Designing an antibody against a Gimesia cupin protein

How does an antibody grip a surface crowded with both positive and negative charges? This site on a cupin domain-containing protein from Gimesia mixes arginines and acidic side chains with exposed backbone and small hydrophobic patches, so a group that suits one residue may repel its neighbor.

Target sequence: MDHITRPQEQDEYYFEEGCYILEMSSPDVDPEVSLARARVEPGKRTRFHRLKGTFERYIMLSGTGLVEVGDYEPTEVYPGDVVRIPPDTDQRITNIGEDDLVFLVVCNPHFLRSCYTDSEDLRTSGS

Starting antibody Fv: VH: EVTLKESGPALVKPTQTLTLTCTFSGFSLNTKGISVGWIRQPPGKALEWLANILGNDIKFYNPSLKNRLTISKDTSKNQVVLTMTNMDPVDTATYYCAREDRGTFDVWGQGTMVTVSS VL: DIQMTQSPSSLSASVGDRVTITCLASEDIHGFLAWYQQKPGKAPKLLIYAADKLESGVPSRFSGSGSGTDYTLTISSLQPEDFATYYCQQDVVIYLTFGGGTKVEIK

The predicted pose of the binder on its target:
């Protein structure tokens, strides 16, 4: 069914930024917007990273996170919160709770691995 | 230049509370990805992480020591303070403060030796 | 709690030798691993972060590799200033843990 996607839990994978991803869209079918579920285990965090030319939103579903976006102060986020991340902006999220941190990731245009940049190298060049 | 320096007592008696101060310069605790942490090392033994504090006062503690540790900061003085209660001779160690940058400790203080003895 | 096991606990080597130190994590740490060098009486110094990335100012004879639970620090040609104790550290969780250390001594 082209208009219905039914993600399967066995398709969840670990993404290099530090979270588990369940993809809920594909660029061939929906090139203008991507949707994925992200899951960060208790105490774990993503690496600092940025997406080239890609606007991103986290829609928090469960757990307690600490989000760091660009030059904004680190901020706690809770279920129902929406984090907006402009293109080419450093970001990191940490699970500071005792349960899984689960959120939806919405990108426009659709997330492409080629747009992902690990920002850990910036500490080497920026220090 | 980024520097950190530990200060506090060299000798503490068993059951007393240890208070250590880390004075740092050359960076802001409010910078993204930056925190200050405490690590200790008993003589001839491995490193043990104790606690970290972020600029927005978010704190993380070693779970095995959580009930004995308190970390705090005074950003106006560029200081981070560690308090450890109920000291025991097994807590004898060199105590370091260090800057944590994105998961690793890239700048360390010289350390301060704390001996716990009657 | 993630335990980090280093091996060997000590080794003896000569200047010019290739030295390999291993670090085993109790669970998959996904490359969230750092290596530190500590000389007697001194604070540790960061060498490698993110398993294989060299910290600024660290000589290129140091390299890191590995994935999953198994990680390696390699010194391609040991120099006199490299005799020290080396520690690995995971940062996959905010509750950081270090390995037991590997002492590299002159033969």
């Amino acid at each position: 069914m082209d208009h219905i996607t039914r993600p399967q839990e066995q398709d969840e994978y670990y993404f290099e930024e530090g979270c588990y991803i369940l993809e809920m869209s594909s660029p061939d079918v929906d090139p203008e917007v991507s949707l994925a579920r992200a899951r960060v285990e208790p105490g774990k965090r993503t690496r600092f990273h940025r997406l080239k030319g890609t606007f991103e939103r986290y829609i928090m579903l469960s757990g307690t996170g600490l989000v760091e976006v660009g030059d904004y102060e680190p901020t706690e986020v809770y279920p129902g919160d929406v984090v907006r991340i402009p293109p080419d902006t450093d970001q990191r999220i940490t699970n500071i709770g005792e349960d899984d941190l689960v959120f939806l990731v919405v990108c426009n245009p659709h997330f492409l691995r080629s747009c992902y940049t690990d920002s850990e190298d910036l500490r080497t060049s920026g220090s | 230049e980024v520097t950190l320096k530990e200060s506090g007592p060299a000798l503490v008696k068993p059951t007393q509370t240890l208070t250590l101060t880390c004075t740092f310069s050359g960076f802001s605790l409010n910078t993204k990805g930056i925190s200050v942490g405490w690590i200790r090392q008993p003589p001839g033994k491995a490193l043990e992480w104790l606690a970290n504090i972020l600029g927005n006062d978010i704190k993380f503690y070693n779970p095995s020591l959580k009930n004995r540790l308190t970390i705090s900061k005074d950003t106006s003085k560029n200081q981070v303070v560690l308090t450890m209660t109920n000291m025991d001779p097994v807590d004898t160690a060199t105590y370091y403060c260090a800057r944590e940058d994105r998961g690793t400790f890239d700048v360390w203080g010289q350390g301060t030796m704390v001996t716990v003895s009657s | 709690d993630i335990q980090m096991t280093q091996s060997p606990s000590s080794l003896s080597a000569s200047v010019g030798d290739r030295v390999t130190i291993t670090c085993l994590a109790s669970e998959d740490i996904h490359g969230f691993l750092a290596w530190y060098q500590q000389k007697p009486g001194k604070a540790p110094k960061l060498l490698i972060y993110a398993a294989d990335k060299l910290e600024s100012g660290v000589p290129s004879r140091f390299s890191g590799s590995g994935s999953g639970t198994d990680y390696t620090l390699t010194i391609s040609s040991l120099q006199p200033e490299d005799f020290a104790t080396y520690y690995c550290q995971q940062d996959v969780v905010i509750y950081l843990t270090f390995g037991g250390g590997t002492k590299v001594e002159i033969k």

All structures and binding effects here are computed, and only experiments could confirm them. H: and L: mark the antibody's heavy and light chains, target residues have no prefix, and numbering is sequential along each chain. Each design modifies the baseline, the best variant so far.

1. What does serine in place of H:Lys32 do in CDR-H1? Prediction: affinity rises sharply, and this becomes the baseline. Lysine forms a salt bridge with Asp90 but sits near positive Arg50. Serine still touches Phe48 and hydrogen-bonds to the Gly70 backbone. Relief from repulsion may outweigh the lost bridge.

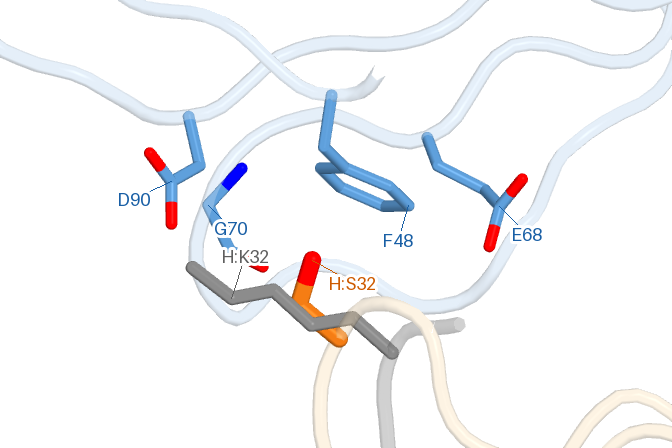
Serine (orange) in place of H:Lys32 (gray), with target Phe48, Gly70 and Asp90 (blue). These views use one predicted model apiece and draw its polar contacts as dashes; only those that persist from model to model count as bonds in the text.

2. How about isoleucine in place of H:Arg102, in CDR-H3? Prediction: affinity falls steeply. Arginine lies against Phe48, Glu120 and Arg123 and hydrogen-bonds to the Ser119 backbone. Isoleucine's side chain cannot make that bond, though this design's placement is too uncertain to interpret.

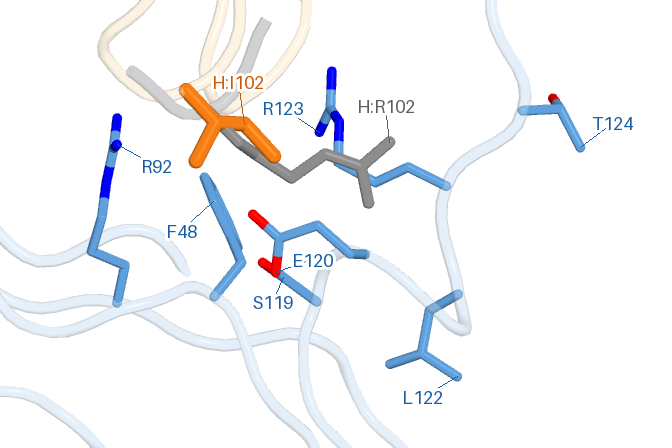
Isoleucine in place of H:Arg102, with Phe48, Ser119 and Glu120.

3. Next door, what follows from serine in place of H:Gly103? Prediction: affinity rises, so the mutation stays. Glycine only grazes Arg45 and Arg92. Serine adds a hydrogen bond to Glu120, and the H:Arg102 backbone gains one to Arg92; both plausibly help.

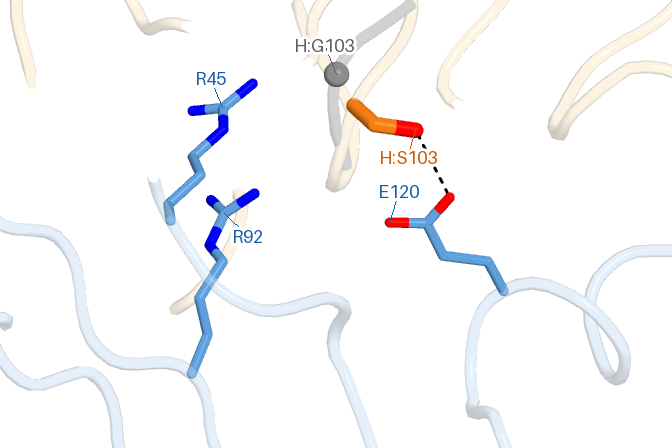
Serine in place of H:Gly103, with Arg45, Arg92 and Glu120.

4. And methionine in place of H:Ser103? Prediction: affinity falls. Methionine rests against Arg45 and Arg47, but both new hydrogen bonds disappear, suggesting that this charged spot prefers a small polar group.

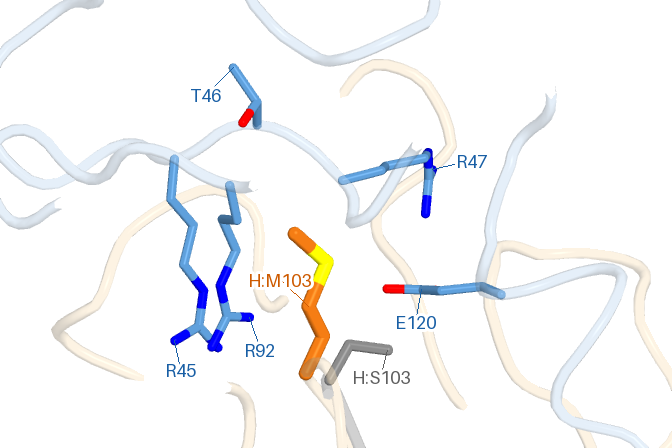
Methionine in place of H:Ser103, with Arg45, Arg47 and Glu120.

5. What about phenylalanine in place of H:Asp101 in CDR-H3, with tryptophan in place of L:Phe32 in CDR-L1? Prediction: together they lower affinity. H:Phe101 trades a backbone hydrogen bond to Arg123 for packing. Tryptophan keeps Arg47 but leaves Gly18 for Arg45 and Thr46, while L:Tyr49 loses Glu120. Either mutation could be responsible.

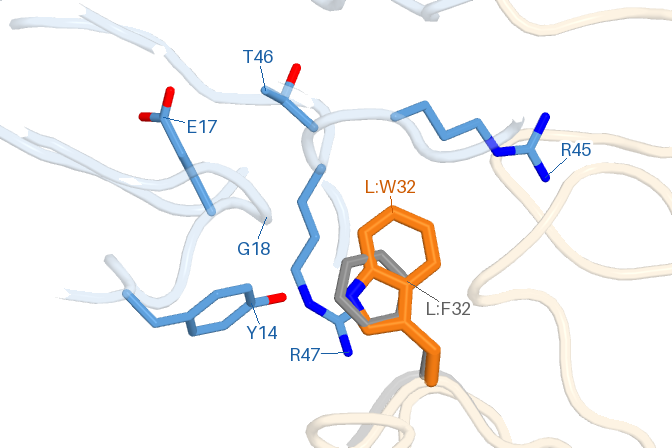
Tryptophan in place of L:Phe32, with Gly18, Arg45, Thr46 and Arg47.

6. What happens with aspartate in place of H:Thr104 in CDR-H3 and glutamate in place of framework L:Tyr49? Prediction: affinity holds about level, and the baseline stands. Both acids form salt bridges with Arg123. However, tyrosine's hydrogen bonds to the Glu120 and Thr124 backbones vanish, and glutamate approaches negative Asp121, so gains and costs may cancel.

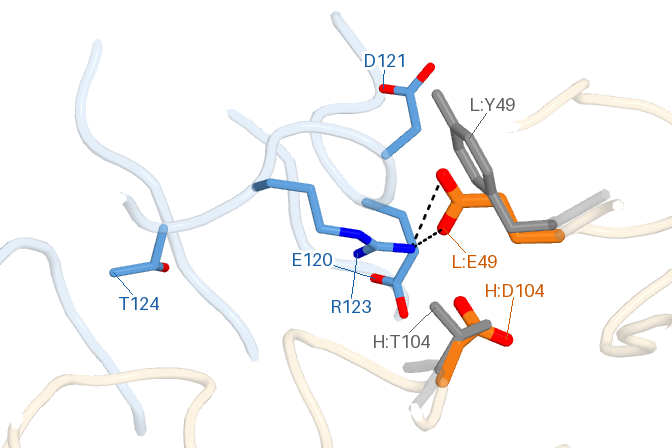
Aspartate in place of H:Thr104 and glutamate in place of L:Tyr49, with Asp121 and Arg123.

7. How does CDR-L1 take asparagine in place of L:Gly31 plus tyrosine in place of L:Phe32? Prediction: affinity falls. Asparagine preserves the backbone bond to Arg47. Tyrosine retains the ring's packing and hydrogen-bonds to the Glu17 and Arg45 backbones, while L:Tyr49 loses its packing against Glu120. These contacts leave the cause unclear.

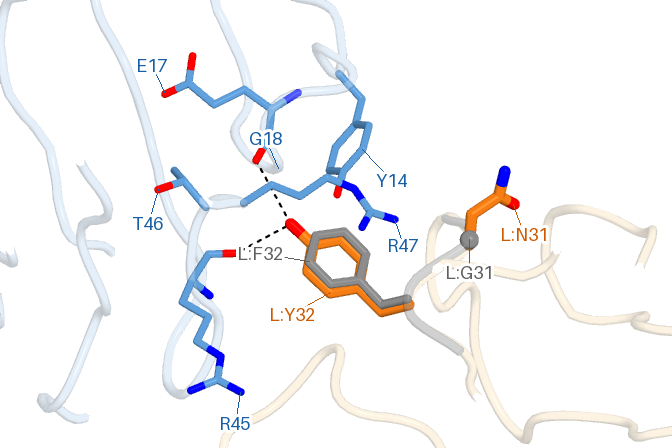
Asparagine in place of L:Gly31 and tyrosine in place of L:Phe32, with Glu17, Arg45 and Arg47.

8. What of aspartate in place of H:Glu100 in CDR-H3, with leucine in place of L:Ile94 in CDR-L3? Prediction: a large fall in affinity. In the baseline, glutamate pairs with Arg45, and isoleucine meets Gly43 through packing and a backbone hydrogen bond. Shorter reach or altered branching might matter, but no reliable structure emerges.

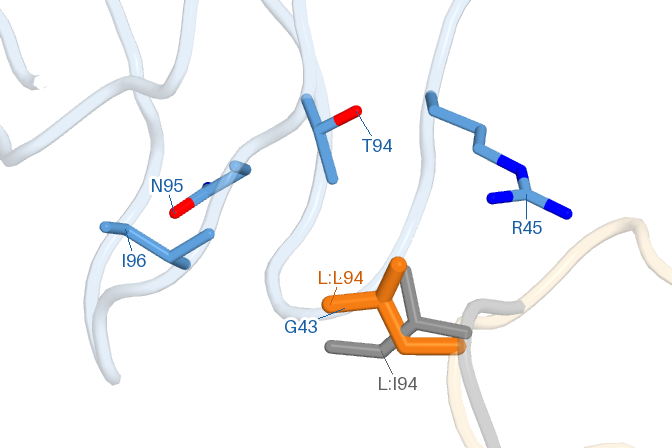
Leucine in place of L:Ile94, with Gly43, Arg45 and Thr94.

9. How does serine in place of H:Arg102 fare? Prediction: affinity falls. Serine touches Phe48 and Glu120 but lacks the hydrogen bonds to Ser119 and Arg92. Taken with the isoleucine result, this suggests that arginine's long polar reach matters.

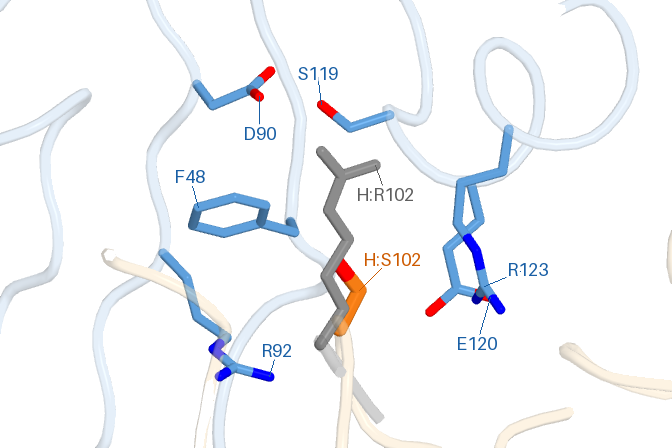
Serine in place of H:Arg102, with Phe48, Arg92 and Ser119.

10. What does threonine in place of L:Ile94 change? Prediction: affinity falls sharply. The backbone bond to Gly43 survives, but the packing there goes, as does the H:Arg102 bond to Arg92. Isoleucine's hydrophobic shape seems important.

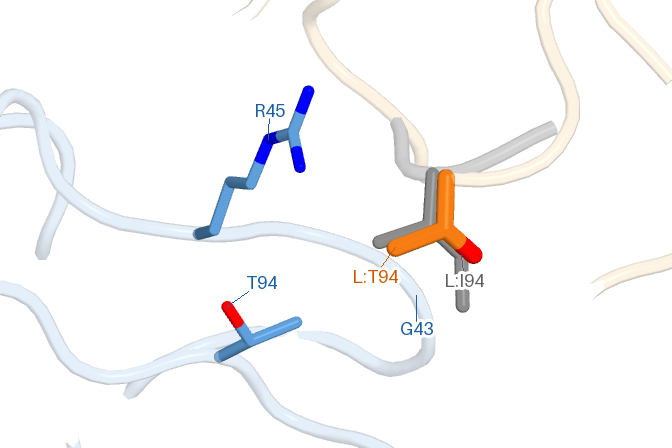
Threonine in place of L:Ile94, with Gly43, Arg45 and Thr94.

11. What about tyrosine in place of L:Phe32 alone? Prediction: affinity falls, so this mutation could account for design 7. Tyrosine again bonds to the Glu17 and Arg45 backbones, but here loses Gly18, while H:Ser103 switches from Glu120 to Arg45 and Arg92. Accommodating the hydroxyl may cost more than its bonds repay.

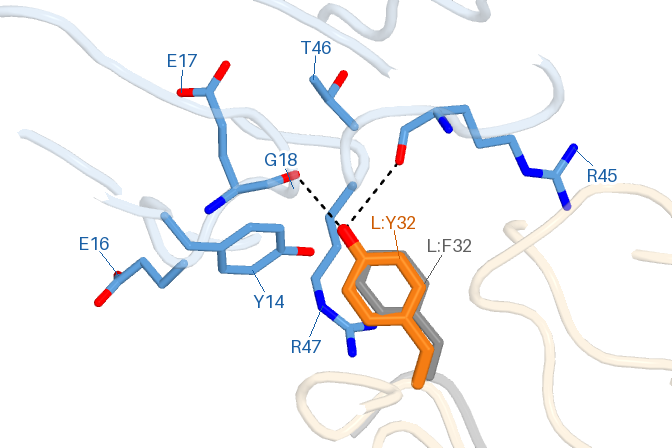
Tyrosine in place of L:Phe32, with Glu17, Gly18 and Arg45.

12. What comes of tyrosine in place of H:Asp101, with serine in place of L:Val93 in CDR-L3? Prediction: affinity rises, and both enter the baseline. Tyrosine lies against Arg123, replacing a backbone hydrogen bond; serine keeps Lys44 but releases Gly43. Aromatic rings often suit arginine, yet phenylalanine makes that contact in design 5, and neither mutation is tested alone.

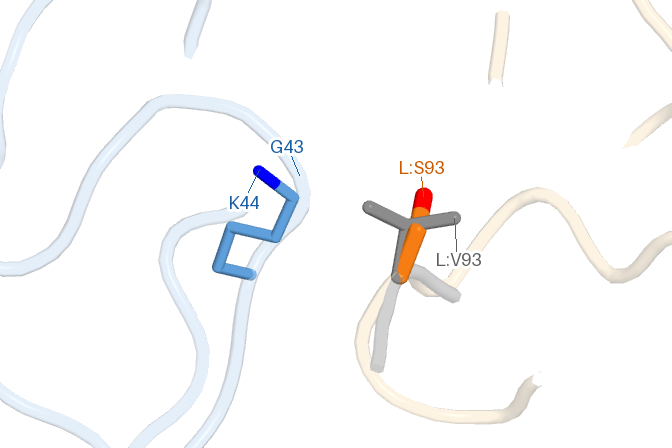
Serine in place of L:Val93, with Gly43 and Lys44.

13. And tyrosine in place of H:Asn56 in CDR-H2, with aspartate in place of L:Ser93? Prediction: affinity falls for the pair. Aspartate gains a salt bridge with Lys44, and tyrosine contacts Glu73 and Pro74 without asparagine's hydrogen bond. Elsewhere, H:Ile58 loses Glu76 and H:Arg102 nears Arg50, shifts that may offset the bridge.

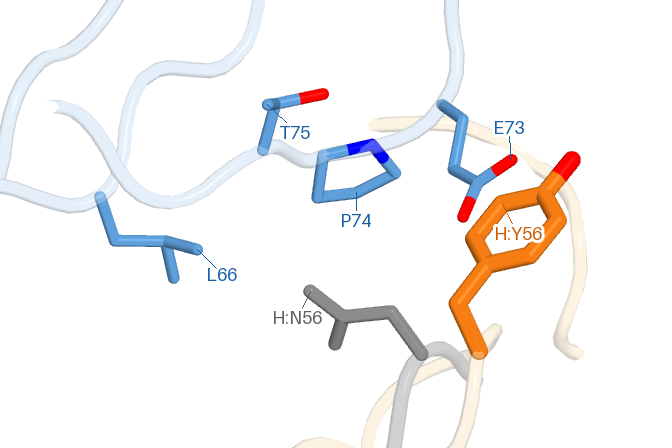
Tyrosine in place of H:Asn56, with Glu73 and Pro74.

14. What is the effect of methionine in place of H:Phe60, in CDR-H2? Prediction: affinity is essentially unchanged, and phenylalanine stays. The ring rests on Ile96, whereas methionine merely brushes Leu66. That packing may be dispensable, or balanced by a new backbone bond from L:Asp91 to Arg45.

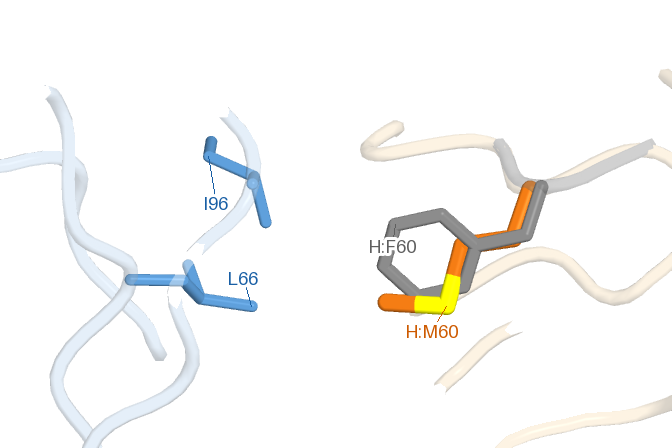
Methionine in place of H:Phe60, with Leu66 and Ile96.

15. How about lysine in place of H:Thr31 in CDR-H1, with glycine in place of H:Asn56? Prediction: affinity rises, and both are kept. Threonine has no stable contact, lysine only skims Asp71, Tyr72 and Pro74, and glycine gives up the bond to Pro74. However, H:Ser32 now touches Glu68 and hydrogen-bonds to the Val69 and Tyr72 backbones, suggesting an indirect benefit from the pair.

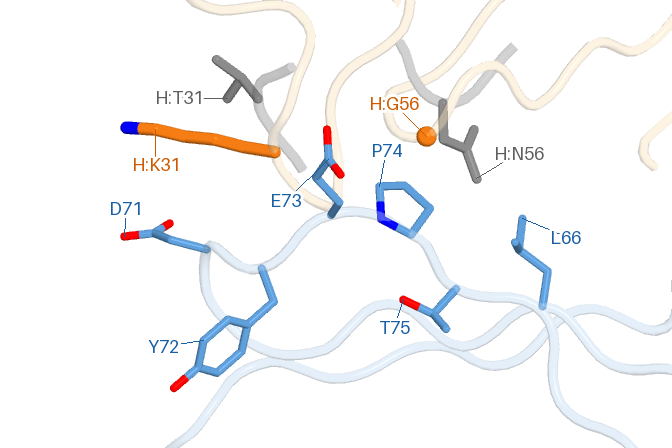
Lysine in place of H:Thr31 and glycine in place of H:Asn56, with Asp71, Tyr72 and Pro74.

16. What does proline in place of H:Glu100 do? Prediction: affinity falls. Proline makes no lasting target contact, and H:Ser32 shifts toward Asp71. Losing the Arg45 salt bridge is a likely cause, though proline may also reshape the loop.

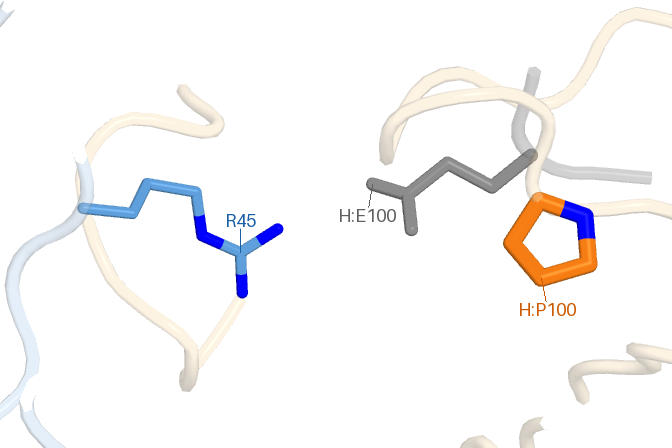
Proline in place of H:Glu100, with Arg45.

Design 15 is the best overall, with predicted affinity far above the start. It carries H:Lys31, H:Ser32, H:Gly56, H:Tyr101, H:Ser103 and L:Ser93.

Its sequence: VH: EVTLKESGPALVKPTQTLTLTCTFSGFSLNKSGISVGWIRQPPGKALEWLANILGGDIKFYNPSLKNRLTISKDTSKNQVVLTMTNMDPVDTATYYCAREYRSTFDVWGQGTMVTVSS VL: DIQMTQSPSSLSASVGDRVTITCLASEDIHGFLAWYQQKPGKAPKLLIYAADKLESGVPSRFSGSGSGTDYTLTISSLQPEDFATYYCQQDVSIYLTFGGGTKVEIK

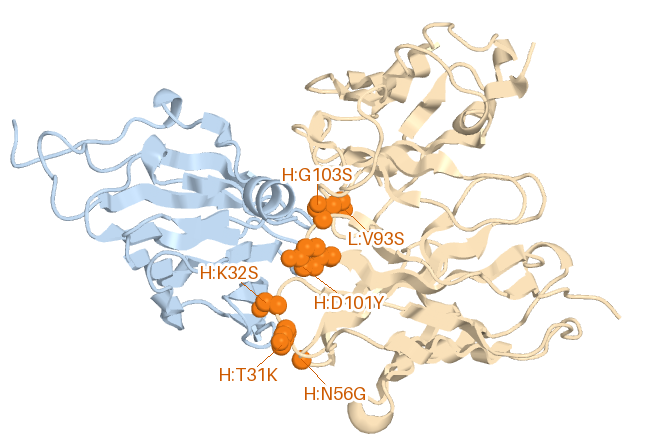
The final complex, target pale blue and antibody pale orange, with side chains that differ from the start as orange spheres.

So what does this target want? The predictions favor a CDR-H3 with H:Glu100 pairing with Arg45, long H:Arg102 reaching Phe48 and Ser119, and small, polar H:Ser103 near Glu120. They also favor small, neutral H:Ser32 against exposed backbone, hydrophobic L:Ile94 on Gly43, and the plain ring of L:Phe32 beside Arg47. H:Tyr101 with L:Ser93, and H:Lys31 with H:Gly56, are supported only as pairs.

They disfavor lysine at H:32, methionine at H:103, shorter replacements for H:Arg102, loss of the acid at H:100, and hydroxyls at L:32 or L:94. On this surface, an added salt bridge or hydrogen bond does not guarantee higher predicted affinity, so weigh it against the contacts it displaces.